# Side-chain swaps at the interface between a nanobody and an S1 domain

The target was an RNA-binding S1 domain protein from Actinomycetes, and the sequence used may represent only one domain of it. The binder was a nanobody of 123 residues.

Target sequence: MPHQDGAHSAWDLFVAGHEVGDVLIAPVTKAVPVGVFVRLSKTIEGLVHQDSLSGAPDVGDLLRVRIDEIDRTRRRVRLSAS

Starting nanobody: QVQLVESGGGLVQAGGSLRLSCAASGSISNILSQGWYRQAPGKERELVAAILGLDLEFYADSVKGRFTISRDNAKNTVYLQMNSLKPEDTAVYYCNFVELVRRGGRETVIDYWGKGTPVTVSS

Modelled complex:
């Protein structure tokens, strides 16, 4: 499977190693009106929705997060601050 | 009780190198992160570098390319290799471990902090 080493391979590895309910520490990479994006692996980001945030974290802050949803169709990870 | 003991700080000339070590005593099971913070006089404590989960390394922009974090899980020890040091790196460096503890269906996150090791970089 050498020709499938791109974003699909990284996603498959992430999904194989994680499940809903997992707690992670992740750095904020971008603030948006609806929340913040955090880095979950070298190539995978997830969204922490503003409703779960107690403050306004800055880019580079480490957040404690829980995986709420792994959307395999859209290749998205949704998290809450825990 | 878990205690974190930092070592390897000191006085060094600009351009020099130091290697910090942080050893944990006691038993720690589910580690969410291991890392280094620093605090210069009159400034807030800031994150320098961390290992997150199994293999994700994070570095502050100010230290990228100059500092390298690593760990030895058999010794419960994390290291910070600090190269190309600048006077701006002068601070007390603190080790931090974050543990997830599950008891009776409850989850608790515990932060452990070292007492700090001072680093002074002279020009």
């Amino acid at each position: 499977m050498p020709h499938q080493d791109g974003a699909h391979s990284a996603w498959d590895l992430f999904v194989a190693g994680h499940e809903v309910g997992d707690v992670l520490i992740a750095p904020v990479t971008k603030a948006v009106p609806v929340g913040v994006f955090v880095r979950l692996s070298k190539t995978i980001e997830g969204l922490v929705h503003q409703d779960s945030l107690s403050g306004a974290p800055d880019v580079g802050d480490l957040l404690r997060v829980r995986i709420d949803e792994i959307d395999r169709t859209r290749r998205r990870v949704r998290l809450s601050a825990s | 009780q878990v205690q974190l003991v930092e070592s390897g700080g000191g006085l060094v000339q600009a351009g020099g190198s130091l290697r910090l070590s942080c050893a944990a005593s006691g038993s720690i099971s589910n580690i969410l992160s291991q890392g280094w913070y620093r605090q210069a006089p009159g400034k807030e404590r800031e994150l320098v570098a961390a290992i997150l989960g199994l293999d994700l390394e994070f570095y502050a922009d100010s230290v990228k390319g100059r500092f390298t974090i690593s760990r030895d899980n058999a010794k419960n020890t994390v290291y910070l290799q600090m190269n190309s040091l600048k006077p701006e790196d002068t601070a007390v460096y603190y080790c931090n471990f974050v543990e997830l503890v599950r008891r009776g269906g409850r989850e608790t996150v515990i932060d452990y902090w070292g007492k700090g090791t001072p680093v002074t970089v002279s020009s």

The site lay mainly on the target's strands. Val23, Ile25, Pro27 and Leu62 formed a nonpolar stretch, with Arg39, Ser41, Arg64 and Arg66 around it and His18 and Lys42 on nearby loops. Residues are numbered sequentially along each chain, without an antibody numbering scheme.

All structures and effects on binding described here came from computational prediction, and none was measured. Each trial made one or two swaps in the best nanobody so far, called the parent sequence, and was compared with it.

## CDR2 and CDR1 around the target's Pro27 and Ile25

The first trial made the swap L56F in CDR2, where the leucine lay against the target's Arg39 and Ser41. Predicted binding was essentially unchanged, and the swap was not kept. The phenylalanine retained both contacts and also reached Pro27, but that extra reach brought no clear advantage.

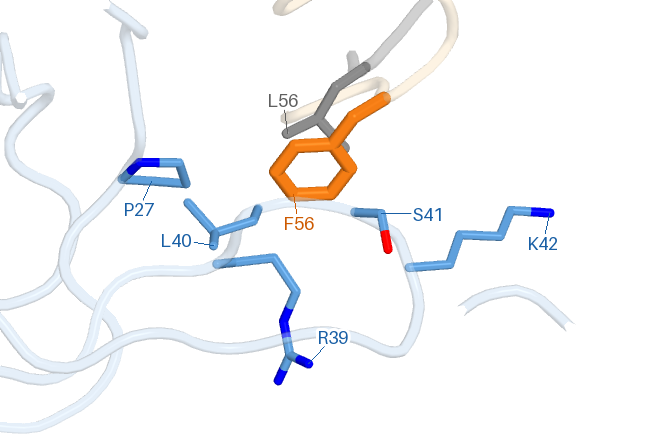
L56F beside the target's Pro27, Arg39 and Ser41, with the old side chain in gray, the new one in orange and target residues in blue. In every panel, a dashed line is a polar contact in that particular model; the text follows the consensus of the predictions, so the two can differ.

The second trial combined S33N in CDR1 with F58H in CDR2. Ser33 had only grazed the target's Ile25, whereas Phe58 rested on Pro27 and Gly60. The variant came out far behind in the prediction, with no reliable placement on the target. Polar groups may have suited this nonpolar surface poorly, although the two swaps could not be separated.

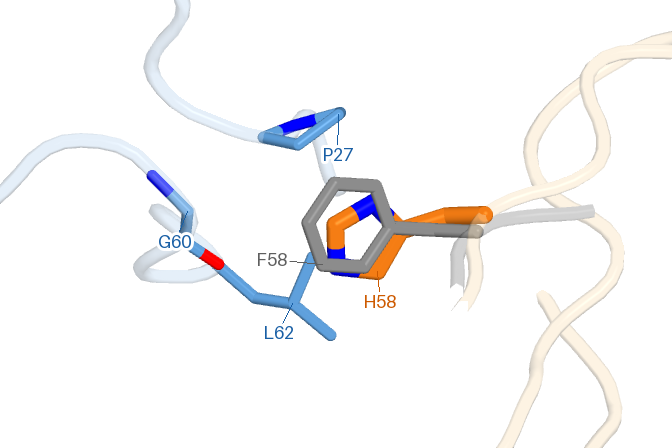
F58H with the target's Pro27, Gly60 and Leu62.

## CDR3 and CDR1 along the target's Val23, Ile25 and Arg66

Trial 3 introduced V98K in CDR3, replacing a valine that sat against the target's Ile25. The modelled interaction got stronger, and this variant became the parent sequence. Lys98 itself only brushed Ile25, while the binder's Phe58 gained a contact with the target's Leu62. A small adjustment of the interface may have contributed, but the lysine's own contacts did not explain the gain.

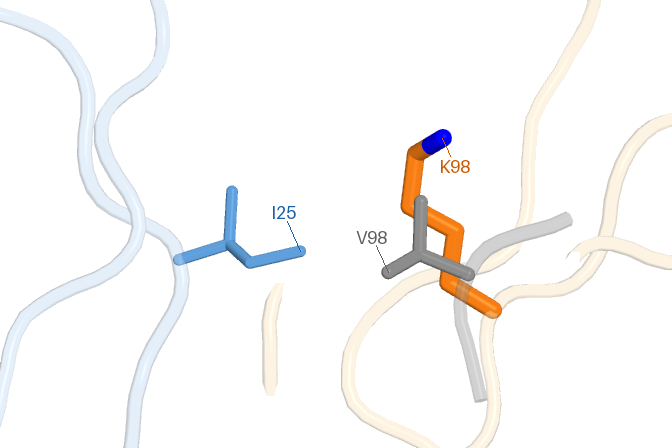
V98K next to the target's Ile25.

In trial 4, E107Q removed the charge from a CDR3 glutamate that formed a salt bridge with the target's Arg66. The variant scored about level with the parent sequence in the prediction and was set aside. Gln107 made only glancing contact with Gly21 and Val23. Elsewhere, the binder's Ser33 settled against Ile25, Phe58 left Leu62, and Arg102 lost a hydrogen bond to the backbone of the target's Gly21. The salt bridge therefore seemed dispensable in this background.

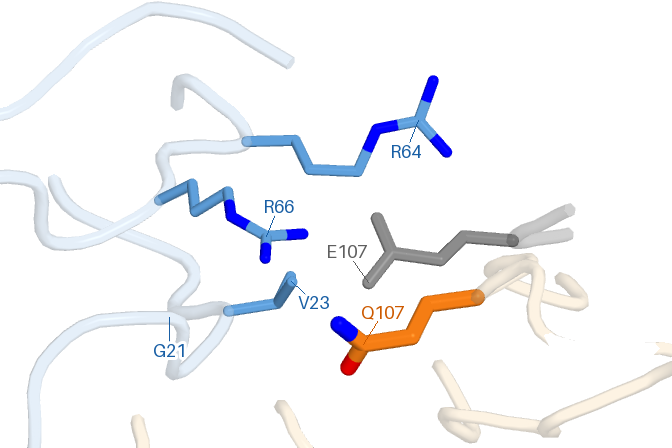
E107Q among the target's Gly21, Val23, Arg64 and Arg66.

Trial 5 paired L32F, at a CDR1 leucine touching the target's Val23 and Ile25, with E107K, at the glutamate bridging to Arg66. The predicted effect was strongly negative, and no dependable complex emerged. A lysine facing an arginine could have been repelled, the larger ring could have crowded the strand, or both.

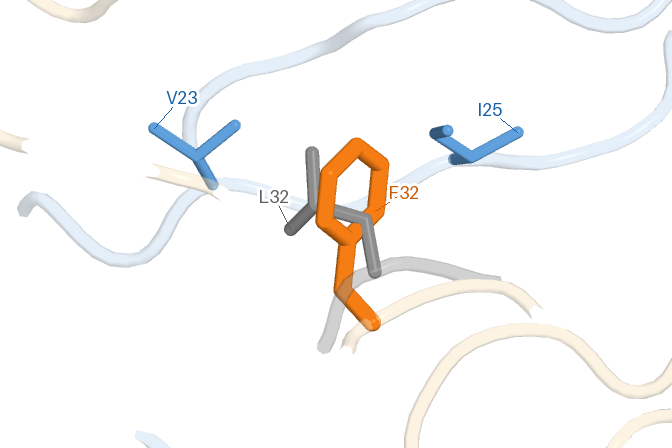
L32F with the target's Val23 and Ile25, the variant overlaid on the parent sequence's pose.

Trial 6 combined S33A with E107D, changing the serine that skimmed the target's Ile25 and the glutamate paired with Arg66. Predicted binding was improved, and both swaps were carried forward. Ala33 now sat against Ile25, and Asp107 kept the salt bridge while also contacting Val23. Removing a hydroxyl beside a nonpolar residue and shortening the acid plausibly allowed a closer fit, though neither swap was tested alone.

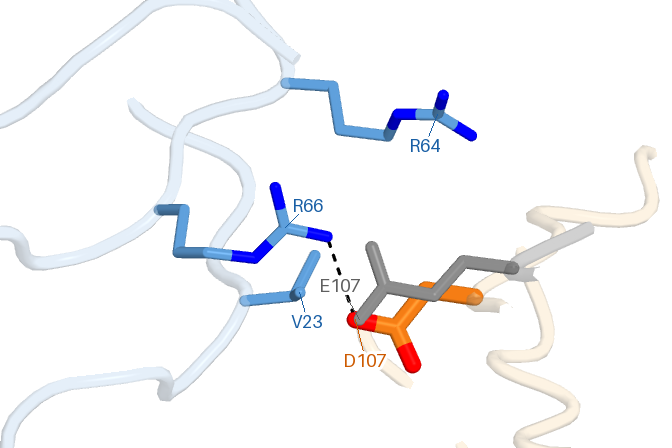
E107D with the target's Val23, Arg64 and Arg66.

## CDR2 and neighbouring loops, from the target's His18 to Leu62

Two binder leucines changed in trial 7, through L52R and L100V. Leu52 in CDR2 had covered the target's Ile25, Pro27 and Leu62, and Leu100 in CDR3 had rested on Val23. The variant scored far below the parent sequence in the prediction and could not be placed with confidence. Burying a charge on the nonpolar stretch was a likely cost, and the shorter valine may also have fallen short of Val23.

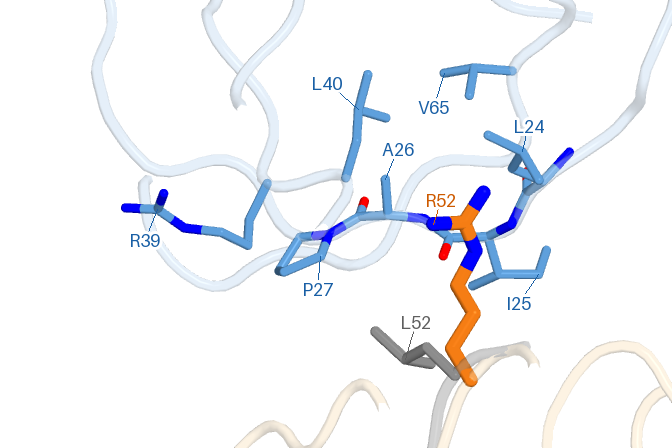
L52R near the target's Ile25, Pro27 and Arg39, the variant overlaid on the parent sequence's pose.

Trial 8 made G53E together with L56F. Gly53 had no consistent contact with the target, and Leu56 by then lay along Arg39, Ser41 and Lys42. The pair came out ahead in the prediction and entered the parent sequence. Glu53 formed a hydrogen bond with the target's His18, and Phe56 spread across Pro27, Arg39, Leu40, Ser41 and Lys42. These additions apparently outweighed the loss of the Leu52 contact with Leu62 and the Arg102 bond to Gly21. L56F alone had been neutral earlier, which suggested a role for Glu53, but the background had since changed and the credit could not be divided.

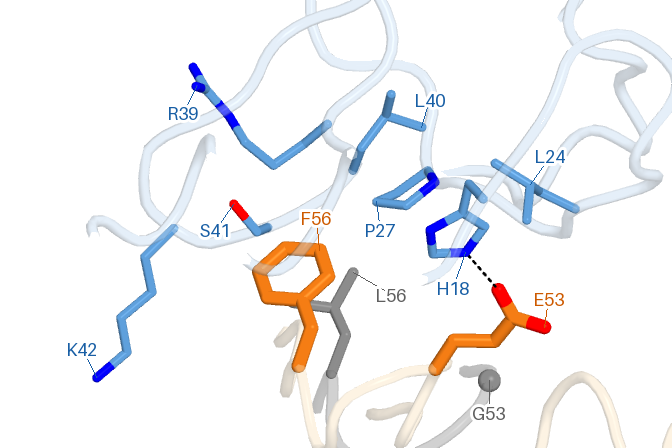
L56F and G53E with the target's His18, Pro27 and the segment from Arg39 to Lys42.

Trial 9 tested L52F alone, at the leucine now touching the target's Ile25 and Pro27. The modelled interaction got much weaker. The nanobody adopted a different pose, in which Phe52 contacted Pro27 and Leu62 but no longer Ile25. Because both side chains are nonpolar, the ring's size or shape was the probable difficulty.

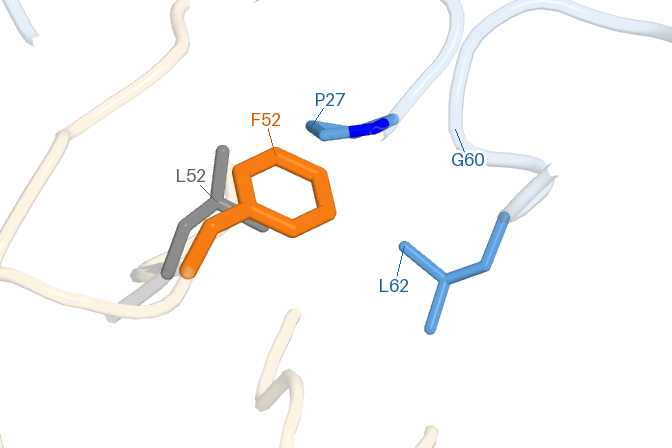
L52F with the target's Pro27, Gly60 and Leu62, the previous binder overlaid on the variant's pose.

The swap in trial 10 was F56V, replacing the ring that spanned the target's Pro27 and the segment from Arg39 to Lys42. Predicted binding was sharply reduced. Val56 reached only Ser41, so a short, branched side chain was probably unable to cover this broad patch.

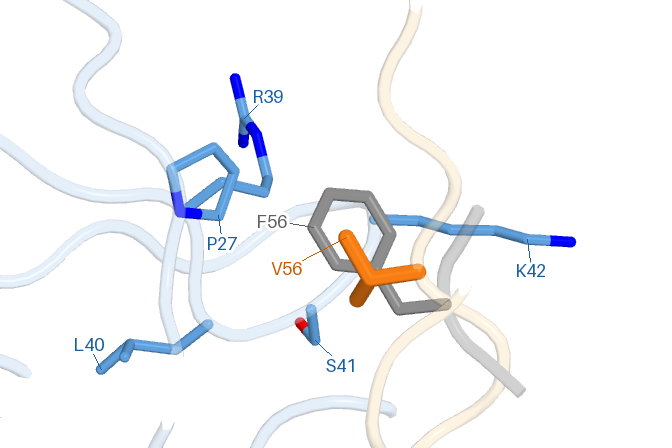
F56V facing the target's Pro27 and residues Arg39 to Lys42.

In trial 11, L52F and F58L exchanged the side chains of two binder positions. Leu52 had touched the target's Ile25 and Pro27, and Phe58 had touched Pro27 and Gly60. The predicted effect was negative. In an altered pose, Phe52 lay on Pro27, Gly60 and Leu62, while Leu58 moved to Thr29 and Val59. The new ring took over the old ring's contacts but left Ile25, suggesting that the two positions were not interchangeable.

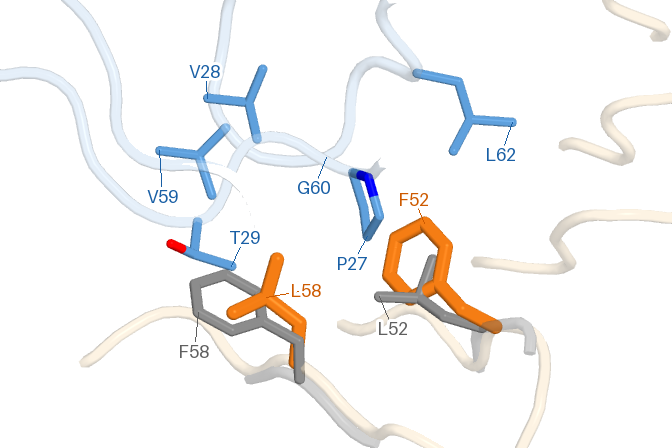
L52F and F58L with the target's Pro27, Thr29, Val59, Gly60 and Leu62, the previous binder overlaid on the variant's pose.

Trial 12 joined F58L with D107E, changing the ring on the target's Pro27 and Gly60 and the aspartate engaging Val23 and Arg66. This variant fell far behind in the prediction, and its position on the target was uncertain. Glutamate had been accommodated at position 107 in earlier designs, so suspicion fell more on the missing ring, without proof.

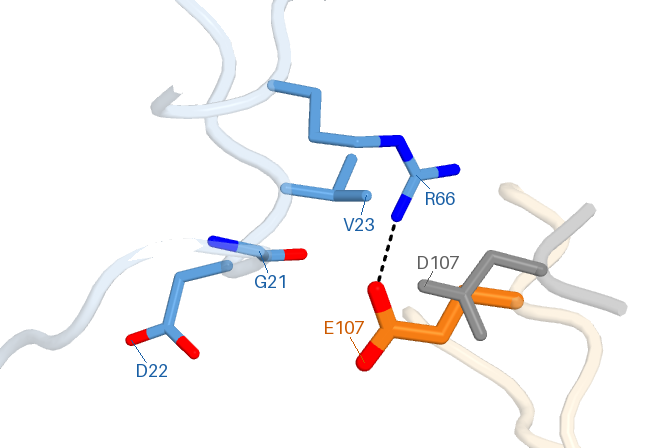
D107E near the target's Gly21, Asp22, Val23 and Arg66.

Trial 13 used F56D, placing an acid where the phenylalanine had covered the target's Pro27 and Arg39 through Lys42. The predicted effect was strongly negative. Asp56 did form a salt bridge with Arg39, and the binder's Glu57 added a backbone hydrogen bond to the same arginine. However, the ring's packing disappeared, Leu52 left Ile25, and Asp107 lost its bridge to Arg66. An exposed charge pair was apparently a poor substitute for broad surface contact.

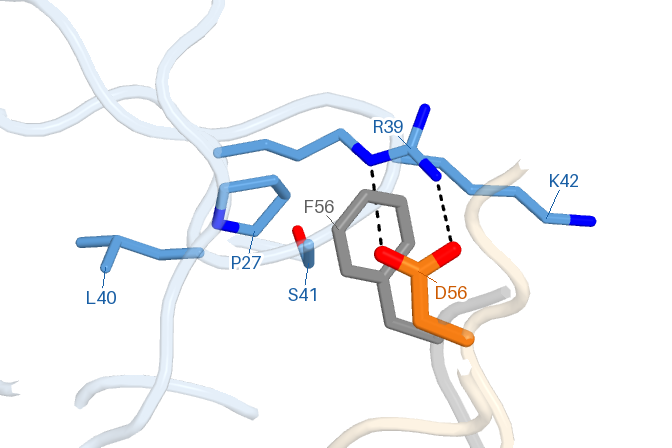
F56D with the target's Pro27 and residues Arg39 to Lys42.

For trial 14, L52F was combined with L54G. Leu52 had rested on the target's Ile25 and Pro27, while Leu54 had lightly touched Phe14 and His18. The modelled interaction got weaker. The pose shifted, Phe52 contacted Pro27 and Leu62, and Gly54 made no lasting contact. The drop was smaller than with L52F alone, perhaps because glycine loosened the loop, but position 52 again lost Ile25.

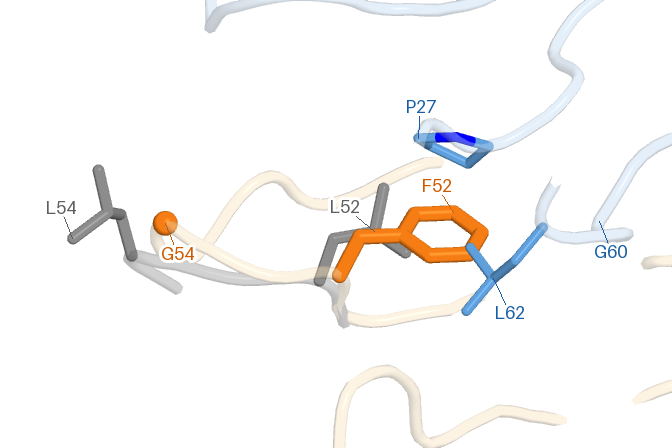
The L52F and L54G variant at the target's Pro27, Gly60 and Leu62, the previous binder overlaid on its pose.

Trial 15 combined A33S, at the alanine against the target's Ile25, with F58H, at the ring on Pro27 and Gly60. The variant scored below the parent sequence in the prediction. Ser33 still touched Ile25, His58 stayed on Pro27 and hydrogen-bonded to the Gly60 backbone, and the binder's Glu53 gained contact with Leu24. The contacts offered no obvious explanation, although both swaps made partly buried groups more polar, which can carry a cost in displaced water.

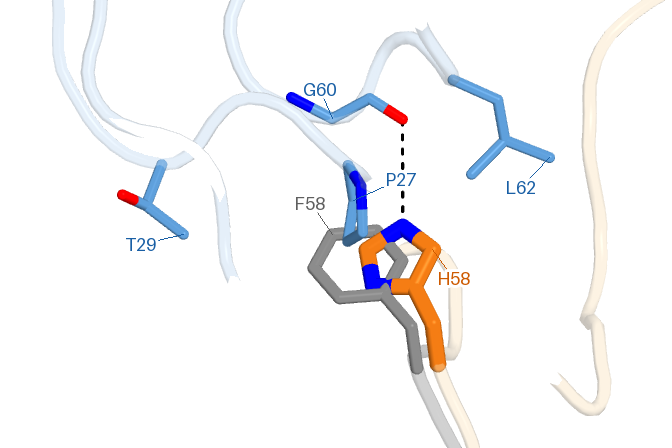
F58H beside the target's Pro27, Thr29, Gly60 and Leu62.

In trial 16, F58I alone replaced the phenylalanine lying over the target's Pro27 and Gly60. Predicted binding was greatly reduced. Ile58 kept Pro27 but lost Gly60. Glycine has no side chain and leaves the backbone exposed, so a flat ring probably covered this spot better than a branched chain could.

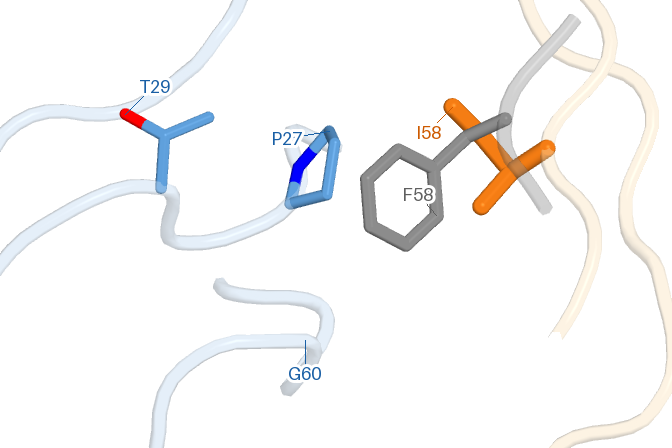
F58I with the target's Pro27, Thr29 and Gly60.

Trial 17 introduced L52Y and D107E, at the leucine on the target's Ile25 and Pro27 and the aspartate on Val23 and Arg66. The pair came out far behind in the prediction. In a changed pose, Tyr52 contacted Pro27 and Leu62 and hydrogen-bonded to the Gly60 backbone, while Glu107 lost the salt bridge and merely grazed Ile25. The shift resembled those seen with Phe52, consistent with a ring fitting poorly there, though D107E may have contributed.

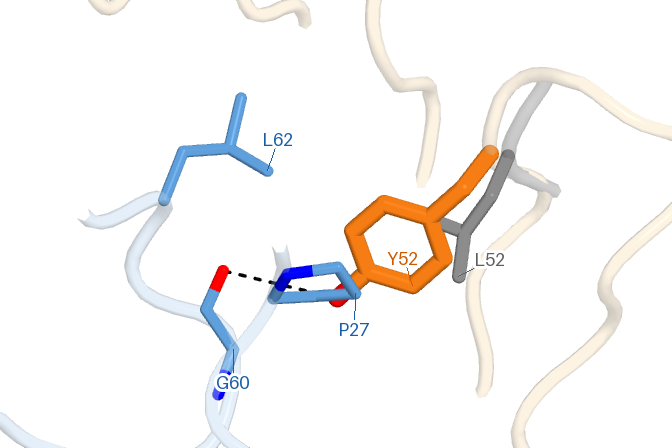
L52Y with the target's Pro27, Gly60 and Leu62, the previous binder overlaid on the variant's pose.

Trial 18 paired F56M with T108W. Phe56 had spanned the target's Pro27 and Arg39 through Lys42, and Thr108 in CDR3 had just reached Arg64. The modelled interaction got much weaker. Met56 retained Arg39, Leu40 and Ser41 but missed Pro27 and Lys42, and Trp108 still only skimmed Arg64. New contacts from the binder's Leu52 to Leu62 and from Glu53 to Leu24 did not compensate. Reduced coverage at position 56 was a plausible cause, but the tryptophan's effect was not isolated.

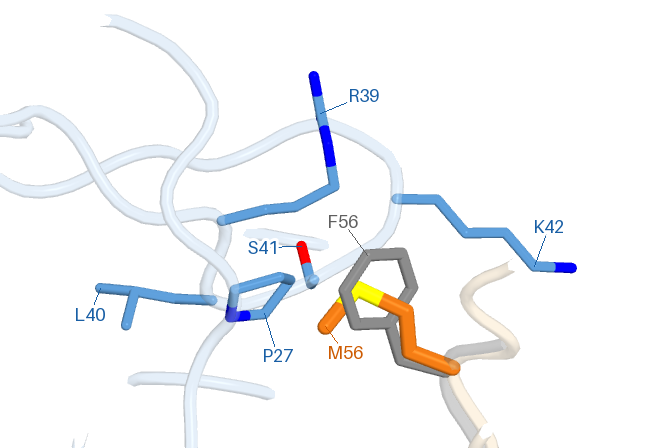
F56M against the target's Pro27 and residues Arg39 to Lys42.

## The interface as a whole

The best design was the variant from trial 8, carrying S33A, G53E, L56F, V98K and E107D. It scored far above the starting nanobody in the prediction, and its interface was modelled with moderate confidence.

Final nanobody: QVQLVESGGGLVQAGGSLRLSCAASGSISNILAQGWYRQAPGKERELVAAILELDFEFYADSVKGRFTISRDNAKNTVYLQMNSLKPEDTAVYYCNFKELVRRGGRDTVIDYWGKGTPVTVSS

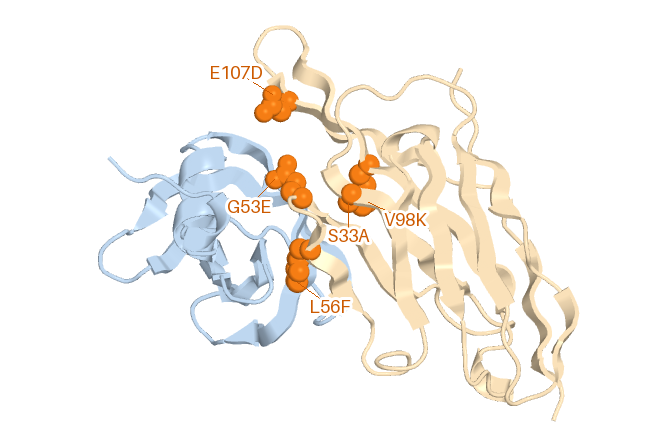
The final complex, with the target in pale blue, the binder in pale orange and the side chains that differ from the start as orange spheres.

The predictions favored close, largely nonpolar coverage of the target's Val23, Ile25, Pro27 and Leu62. The binder's Leu32, Ala33, Leu52 and Lys98 gathered on Ile25, with Leu100 on Val23, framework Leu47 on Leu62 and Val109 alongside Arg64. Lysine was preferred to valine at position 98, for reasons that remained unclear.

CDR2 showed the clearest preferences. Position 52 favored leucine, and every variant with a ring there changed pose and scored lower. Position 58 favored a flat, nonpolar phenylalanine over Pro27 and Gly60. Position 56 favored a large nonpolar side chain along Arg39 to Lys42, with phenylalanine best in the final background, although leucine had matched it at the start.

Around this core, the favored design placed Glu53 by the target's His18 and Asp107 by Arg66, each introduced as part of a pair of swaps. The predictions argued against bulk at position 52, short side chains at 56 and loss of the ring at 58. Less certainly, they also disfavored a positive charge at 52 or 107. New hydrogen bonds and salt bridges did not make up for disturbed packing at positions 52, 56 and 58.